Tuning a nanobody against an Acidobacteriota lipoprotein-sorting protein

The target was the outer membrane lipoprotein-sorting protein of an Acidobacteriota bacterium: MTCAGTFRALAAAAVLGLGLAGDVPAQAQQKRDLSPDEVIRAFAAKESEFYQAWKQYTYRQIGEIRIVSYNGMPTRERLTLVSDVIFHDDGTREVKLVQKRGELRSVGWTTQDTDVINNLQPFALTAEELPRYNLKYEGKERVDELNCYVFSVKPKSTKGVDLGRYFDGKIWVDDTDLQIVRTVGRPVPQGSNNKFPEFETIRQVIDNQYWFPTWTHADDRLHFGGATAHVEETITYEQYKRFGSKATIDFSTTPADTPPKKPPEKPE

The starting nanobody, numbered sequentially like the target: QVQLVESGGGLVRTGGSLRLSCAASGSTSPIVIIKWYRQAPGLQREWIATIRFFGSKKYASSVEGRFTGSRENEETVYLYLNNLEPEDTAVYYCEVQGLKSFEYYWGQGTQVTVSS

Structure prediction before any mutation:
């Protein structure tokens, strides 16, 4: 996310996104921070728009899992999962495994463990989802060149729901675009043989409009069938392509040629 | 292909400071994670720090509060070593991970020697 491109998007979004009435020019809209409630309403609306847009893309998801030894060194145990992600007409998400390389002999990796990896990122804190959560404003924090409002996010209840149904953690909301750019947390509730790590996800701007997940990382001790292992998981989400629009609609010279910004990259 | 060079080691007295550098070149994707390790004579290499480009920094308990990682740009990360002790004498290595590549690269290391 350190990024020449990210910096400019910030200014443009701030000027355009505030439709306040009256004679106030767009520049005056930077006079103060928004209240926590104003920020929550804004990002929830943006998250709802993002979620609908996201379902019109295909992308490639690449997960690498490696076992880390007691002294913090990576072992030779590696598993790489390459998948294509599509959304069906009814909005359901399918992750189709394309290639699997390697194995994790010491932990007894199963298809359920793969399902956990495949589903760490698809959450969205839309206006529909948000009532299931308590949010607490934690202040502002800089993320690279962005200034962000930070919220703790905890489900109101996990009783009687499927494992991993909700998100428990923190979110960072850019103070200009009012969109989620970073999350850190874990899926809850967790079971006794639970493989839901604490994970960090970074989003980047795709098609100059929404912040899409591009990178997820977990470095956690997880329980596998009676054993605990130190596992490092990295997931990338790349080659976002809008499938509902057809190639003819995408005659724009920009989005098709621009890979997802490496966030961080340039920065970095 | 990525080339990775650690530098900045040297001889320093107890209580002194050094700045180590990790420079990565040739990457086709952004570097997003940099890890620091060290290997003292006769011991196994051990992890000491992880610097995530957009995320948190983490340190081994043996160095927390004394060592600080800092990312200066897309190609260079520093590790500031403060309040050095003779036990910090080691060869220091960095390892990098790129955004679109899961290949990990090591350099040759840089020697830090702390005299009593």
């Amino acid at each position: 996310m350190t990024c020449a491109g990210t910096f400019r998007a910030l200014a443009a979004a701030a000027v355009l996104g505030l439709g306040l009435a009256g004679d106030v020019p767009a520049q005056a809209q930077q006079k103060r921070d928004l209240s926590p409630d104003e920020v929550i309403r804004a990002f929830a609306a943006k998250e709802s728009e993002f979620y609908q847009a996201w379902k019109q893309y295909t992308y490639r998801q690449i997960g690498e899992i490696r076992i880390v030894s007691y002294n913090g060194m990576p072992t030779r145990e590696r598993l790489t999962l390459v998948s294509d992600v599509i959304f069906h007409d009814d909005g359901t998400r399918e992750v189709k495994l394309v290639q699997k390389r390697g194995e994790l002999r010491s932990v007894g990796w199963t298809t359920q463990d793969t399902d956990v990896i495949n589903n760490l990122q698809p959450f969205a804190l839309t206006a529909e989802e948000l009532p299931r959560y308590n949010l607490k404003y934690e202040g502002k924090e800089r993320v690279d060149e962005l200034n962000c409002y930070v919220f703790s996010v905890k489900p109101k209840s996990t009783k009687g729901v499927d494992l991993g149904r909700y998100f428990d953690g923190k979110i960072w909301v850019d103070d200009t675009d009012l969109q989620i750019v970073r999350t850190v947390g874990r899926p809850v509730p967790q079971g006794s043989n639970n493989k839901f790590p604490e994970f960090e996800t970074i989003r980047q701007v795709i098609d100059n409009q929404y912040w899409f997940p591009t990178w997820t990382h977990a470095d956690d001790r997880l329980h596998f069938g009676g054993a605990t292992a130190h596992v490092e998981e990295t997931i990338t989400y790349e080659q976002y392509k809008r499938f509902g629009s057809k190639a003819t609609i995408d005659f724009s010279t920009t989005p098709a040629d621009t890979p997802p910004k490496k966030p961080p990259e340039k920065p970095e | 292909q990525v080339q990775l060079v650690e530098s900045g080691g040297g001889l320093v007295r107890t209580g002194g400071s050094l700045r180590l550098s990790c420079a990565a070149s040739g990457s086709t994707s952004p570097i997003v994670i940099i890890k620091w390790y060290r290997q003292a004579p006769g011991l196994q290499r051990e992890w000491i720090a992880t610097i995530r480009f957009f995320g948190s920094k983490k340190y081994a308990s043996s160095v927390e509060g004394r060592f600080t990682g800092s990312r200066e740009n897309e190609e260079t990360v520093y590790l500031y070593l403060n309040n050095l002790e003779p036990e910090d004498t080691a060869v220091y290595y960095c390892e990098v991970q790129g955004l679109k590549s899961f290949e990990y690269y090591w350099g040759q290391g840089t020697q830090v020697t702390v005299s009593s």

All structures and binding effects here were computed, not measured.

The first step was Ile31→Val + Val32→Tyr + Lys100→Leu, in CDR1 and CDR3. Ile31 had no stable contact, Val32 rested against target Trp215, and Lys100 grazed target Glu238. Predicted binding was weaker than that of the baseline, the starting design. The variant could not be placed reliably on the target, so the cause stayed unclear.

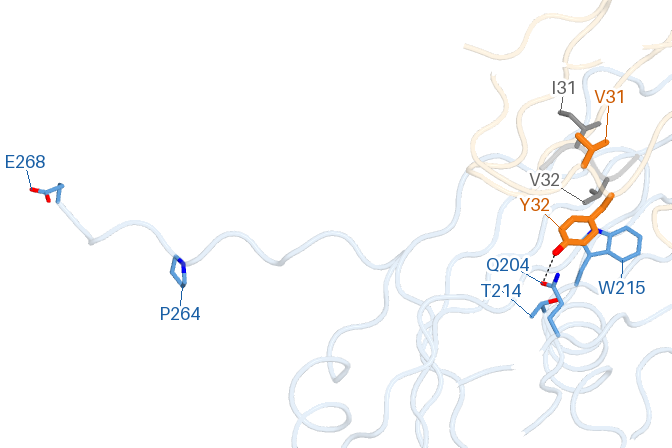
Val32→Tyr and Ile31→Val near target Thr214 and Trp215, with old side chains gray, new ones orange and target residues blue. In every panel, a dashed line is a polar contact in that particular model; some don't hold up in repeat predictions, and the text doesn't count them.

Ile34→Ala trimmed a CDR1 residue that had no lasting contact with the target. The predicted affinity far exceeded the baseline's, and this became the new baseline. Ala34 made no contact either, but the nanobody shifted: its Lys35 gained a salt bridge to target Asp219, and its Phe54 met target Val143 and Arg182. The effect was presumably indirect, perhaps through how the loops sat on the nanobody's core.

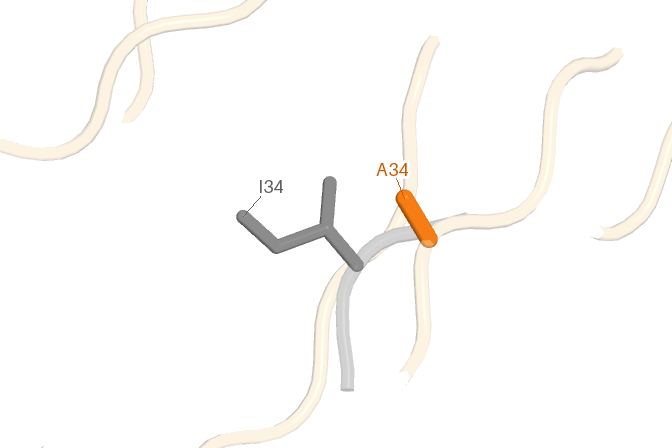
Ile34→Ala, with no target residue close enough to draw.

Next came Arg52→Lys + Phe54→Leu + Leu99→Arg. In CDR2, Arg52 bonded to target Glu200 and His217, and Phe54 lay against target Val143, Arg182 and Ile202. In CDR3, Leu99 touched target Ile202 and Trp215. This variant was predicted to bind worse and was dropped. Lys52 kept the old bonds and Arg99 added target Gln204, but Leu54 no longer packed against Arg182, and the binder's Tyr104 lost a hydrogen bond to target Glu232. Either loss may have mattered.

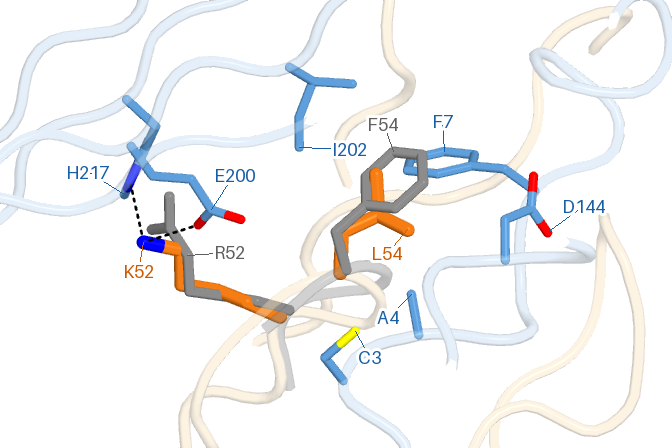
Phe54→Leu and Arg52→Lys near target Glu200, Ile202 and His217, with the old binder overlaid on the new pose.

Then there was Gln97→Arg + Ser101→Thr + Phe102→Glu, all in CDR3. Gln97 hydrogen-bonded to target Thr234, Ser101 skimmed the surface nearby, and Phe102 leaned on target Ile62, Glu64 and Thr234. Together the mutations helped predicted binding and were carried forward. Arg97 hydrogen-bonded to target Thr236 and the backbone of Ile62 and Thr234, Glu102 formed a salt bridge with target Arg101, and Thr101 made only slight contact. Arginine's reach and multiple donors plausibly suited these strands, though no mutation was tested alone.

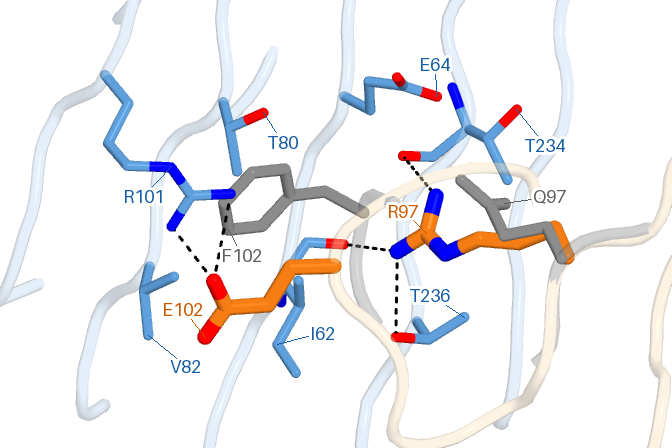
Phe102→Glu and Gln97→Arg near target Ile62, Arg101, Thr234 and Thr236, with the old binder overlaid on the new pose.

The next step made Pro30→Asn + Val32→Leu + Arg52→Lys + Leu99→Arg. Pro30 had no steady partner, Val32 touched target Trp215, Arg52 engaged target Glu200, Trp215 and His217, and Leu99 now sat by target Thr214 and Thr236. Computed binding was on par with the baseline, which stayed. Leu32 and Lys52 kept the old contacts, and Arg99 bonded to the target backbone at Thr214 and Tyr237. The binder's Arg97 lost its backbone bonds, so gains and losses may have cancelled.

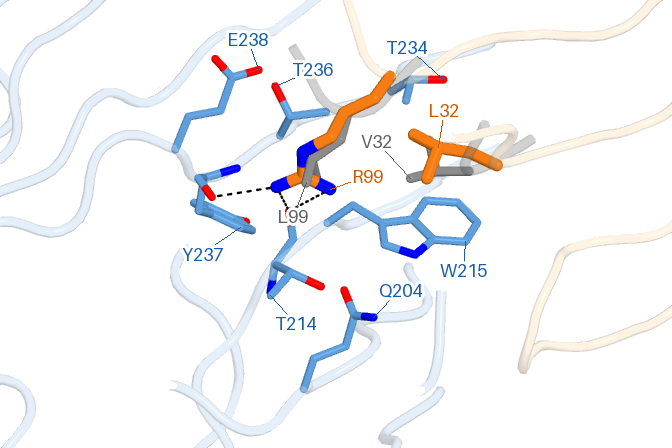
Leu99→Arg and Val32→Leu near target Thr214, Trp215 and Tyr237.

Lys35→Ala + Arg52→Lys + Arg97→Lys changed a basic residue in each CDR. Lys35 formed a salt bridge with target Glu232, Arg52 did so with target Glu200, and Arg97 bonded to target Ile62, Thr234 and Thr236. The expected affinity trailed the baseline's by a wide margin. Lys52 preserved its contacts, but Ala35 reached nothing, and Lys97 touched Thr234 without any of arginine's hydrogen bonds. Those losses were the likely causes, and positive charge alone did not seem to replace arginine's geometry at 97.

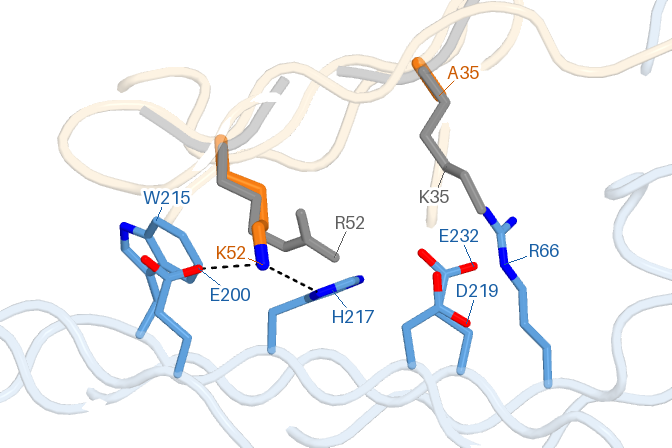
Arg52→Lys and Lys35→Ala near target Glu200, His217 and Glu232.

Glu102→Leu replaced the CDR3 residue that touched target Ile62 and Val82 and paired with target Arg101. The variant was predicted to bind about the same, and the baseline stood. Leu102 kept only the Ile62 contact, while the binder's Ile33 regained target Trp215. The salt bridge was apparently dispensable, as exposed ion pairs often are.

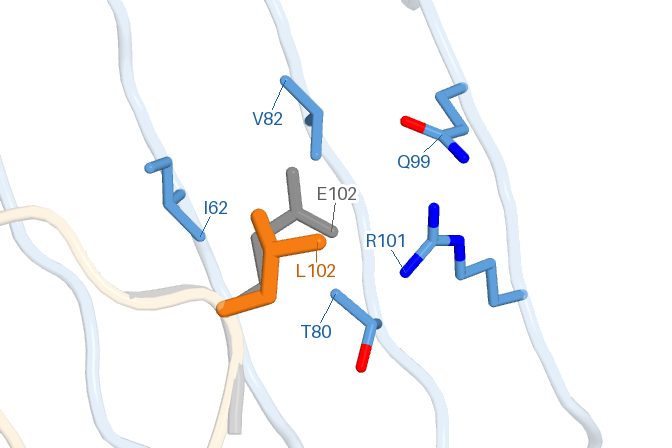
Glu102→Leu near target Ile62, Val82 and Arg101.

Pro30→Asn + Val32→Lys + Ser56→Arg + Leu99→Ser followed. Pro30 was out of contact, Val32 met target Trp215, Ser56 in CDR2 hydrogen-bonded to target Glu200, and Leu99 lay against target Thr214 and Thr236. The set badly hurt predicted binding and was discarded. Lys32 still touched Trp215, but Arg56 lost the Glu200 bonds and ended up near the like-charged target Arg182, while Ser99 only brushed the surface. Position 56 may have been too tight for arginine, and serine too short to fill position 99.

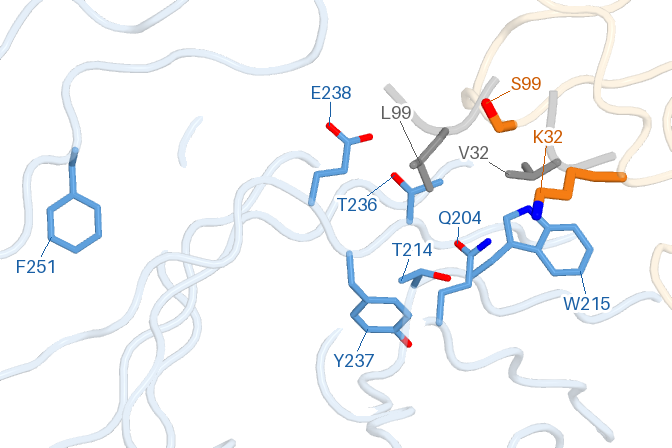
Leu99→Ser and Val32→Lys near target Thr214, Trp215 and Thr236.

Another step combined Pro30→Ile + Arg52→Ser + Ser56→Thr + Tyr104→Phe. Pro30 had no partner, Arg52 and Ser56 both held target Glu200, and Tyr104 in CDR3 lay over target Glu64 and Arg66 and hydrogen-bonded to Glu232 and Thr234. Modelled binding was much weaker than the baseline's. Ser52 scarcely reached Glu200, Thr56 switched to target Arg182, and Phe104 kept some packing but no hydrogen bonds. Losing CDR2's grip on Glu200 was a likely cause, though the binder's Arg97 also lost its backbone bonds.

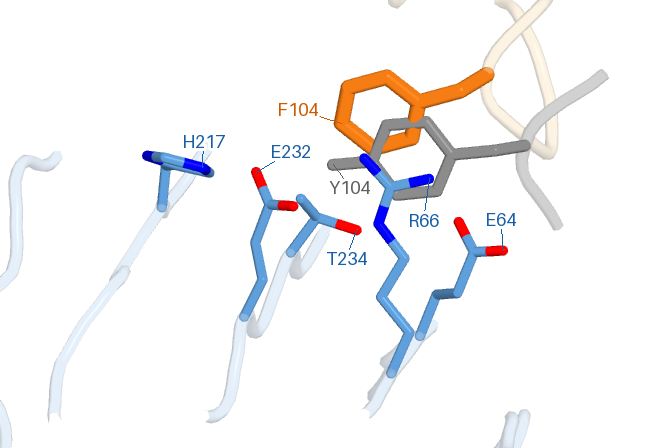
Tyr104→Phe near target Glu64, Arg66, Glu232 and Thr234.

Val32→Leu, on its own, lengthened the CDR1 side chain resting on target Trp215. The predicted affinity fell far below the baseline's. Leu32 still met Trp215, but the binder's Arg97 lost its bonds to the target backbone, and its Lys35 stopped packing against target Glu232. The extra bulk may have nudged these neighbours out of place. The earlier combination containing Leu32 had held level, so its cost seemed to depend on context.

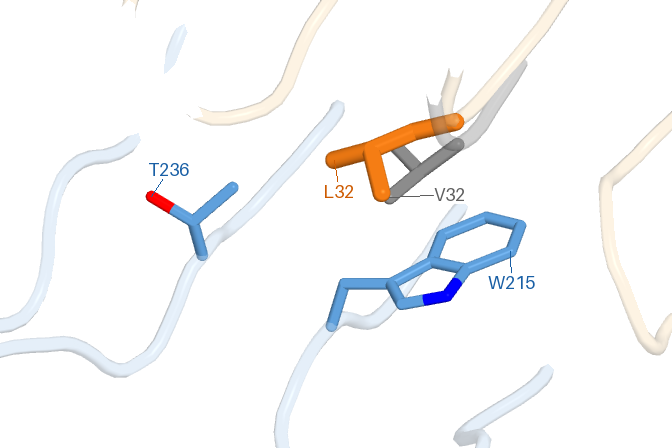
Val32→Leu near target Trp215 and Thr236.

Next was Phe54→Asn + Gly55→Ser + Leu99→Ile. Phe54 sat against target Asp144 and Ile202, Gly55 made only glancing contacts, and Leu99 touched target Thr214 and bonded through its backbone to Thr236. This variant was predicted to bind far worse than the baseline. Ser55 gained hydrogen bonds to target Arg182 and Glu200, but Asn54 left Ile202, Ile99 traded its partners for Trp215, and the binder's Ser56 lost its backbone bond to Glu200. The new polar contacts apparently could not repay those losses.

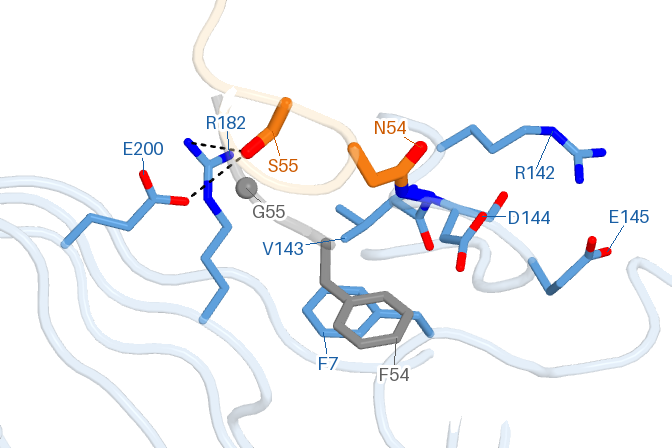
Phe54→Asn and Gly55→Ser near target Asp144, Arg182 and Glu200.

Ile31→Pro + Glu95→Asp + Tyr104→Leu altered CDR1 and both ends of CDR3. Ile31 had no stable contact, Glu95 formed a salt bridge with target Arg66, and Tyr104 covered that arginine and its neighbours. The mutations sharply hurt computed binding and were not kept. The pose moved, and Asp95 and Leu104 met Pro260 in the target's tail instead. A shorter acid and a missing ring probably suited the Arg66 patch poorly, though the proline could also have reshaped CDR1.

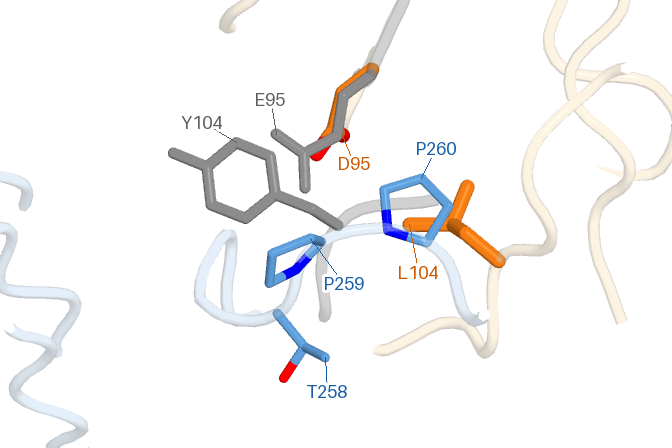
Tyr104→Leu and Glu95→Asp near target Thr258, Pro259 and Pro260, with the old binder overlaid on the new pose.

Then came Arg52→Lys + Leu99→Arg + Glu102→Leu + Tyr104→Phe. On the target, Arg52 held Glu200 and His217, Leu99 lay by Thr214 and Thr236, Glu102 paired with Arg101, and Tyr104 bonded to Glu232 and Thr234. Predicted binding was stronger than the baseline's, and the variant took its place. Lys52 kept its contacts, Leu102 moved to target Thr80, and Phe104 lay against target Arg66 and Glu232. Arg99 retained leucine's contacts while adding target Glu238 and a bond to the Tyr237 backbone. Each mutation had appeared before without a gain, so the combination probably mattered, perhaps because Arg99 added contacts while the binder's Arg97 kept its own.

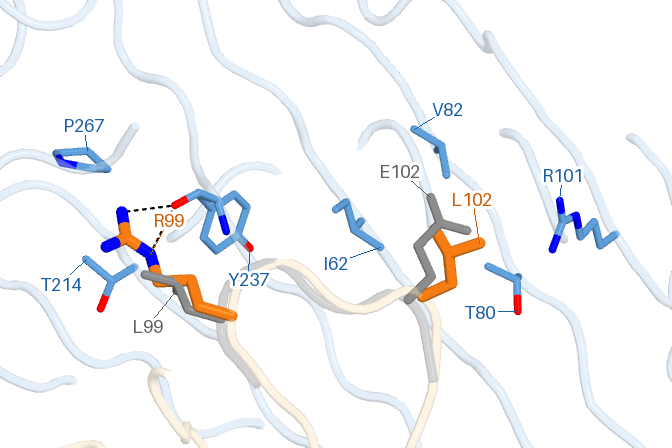
Leu99→Arg and Glu102→Leu near target Thr80, Thr214 and Tyr237.

Arg97→Gly + Leu102→Ile + Glu103→Asp + Phe104→Gln reworked CDR3. On the target, Arg97 bonded to Ile62, Thr234 and Thr236, Leu102 touched Thr80, Glu103 paired with Arg78, and Phe104 covered Arg66 and Glu232. The expected affinity trailed that of the baseline, which stayed. Ile102 found target Ile62, Glu64 and Thr234, and Gln104 hydrogen-bonded to Glu64 and Arg66, but Gly97 and Asp103 lost contact. Those shorter residues probably gave up more than the others gained.

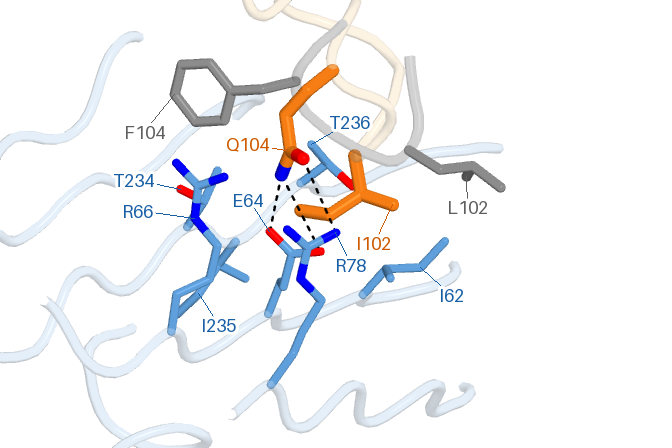
Leu102→Ile and Phe104→Gln near target Ile62, Glu64, Arg66 and Thr234, with the old binder overlaid on the new pose.

Lys52→Arg restored the original CDR2 residue where lysine engaged target Glu200, Trp215 and His217. The variant was predicted to bind much the same, so Lys52 stayed. Arginine kept the Glu200 salt bridge and the His217 hydrogen bond, although the binder's Phe53 lost a backbone bond to Trp215. Either long, positive side chain seemed to serve.

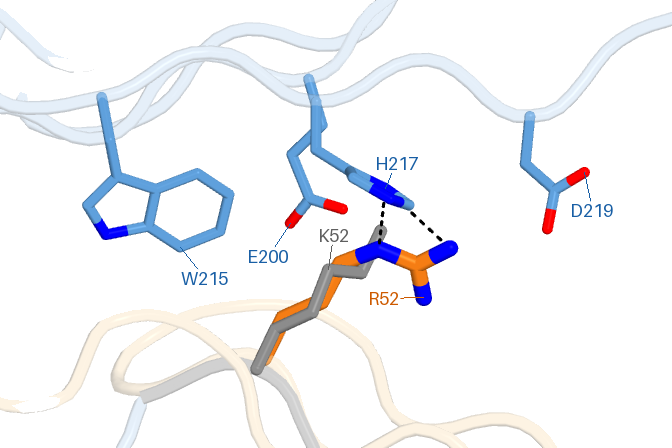
Lys52→Arg near target Glu200, Trp215 and His217.

The best design carried Ile34→Ala + Arg52→Lys + Gln97→Arg + Leu99→Arg + Ser101→Thr + Phe102→Leu + Tyr104→Phe. It was predicted to bind far better than the start, with a confidently modelled interface.

Its sequence was: QVQLVESGGGLVRTGGSLRLSCAASGSTSPIVIAKWYRQAPGLQREWIATIKFFGSKKYASSVEGRFTGSRENEETVYLYLNNLEPEDTAVYYCEVRGRKTLEFYWGQGTQVTVSS

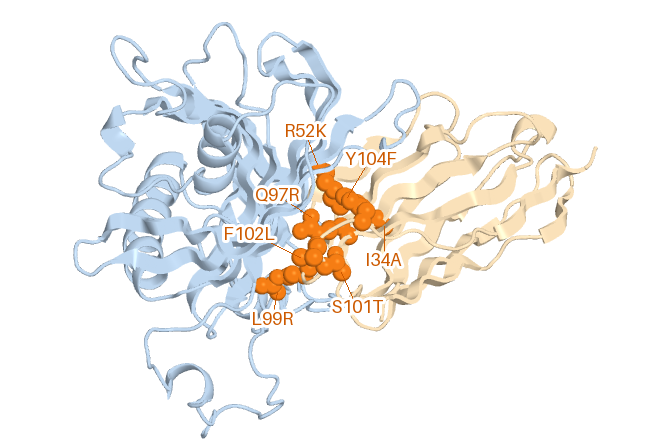
The whole final complex, with the target pale blue, the binder pale orange and side chains that differ from the start as orange spheres.

The predictions favored a binder that met this target's strands with long, basic side chains: Lys35 at target Glu232, lysine or arginine at 52 for target Glu200 and His217, and Arg97 at target Ile62, Thr234 and Thr236. Arg99 fitted beside target Tyr237 and Glu238, though it was part of a gain in only one combination. The best design also paired Glu95 with target Arg66, laid an aromatic ring at 104 over that arginine, and set Phe54 against target Ile202. Its framework residues Tyr37, Arg45, Trp47 and Trp106 held the target loop from Asn71 to Pro74, but were never varied.

Elsewhere the predictions favored small residues: alanine at 34, the clearest single gain, valine at 32 against target Trp215, and serine at 56 beside target Glu200. Position 102 accepted either glutamate or leucine. They argued against extra bulk at 32 or 56 and against shortening 35, 52, 95 or 97 out of reach of their partners, although most of that evidence came from mutations made together.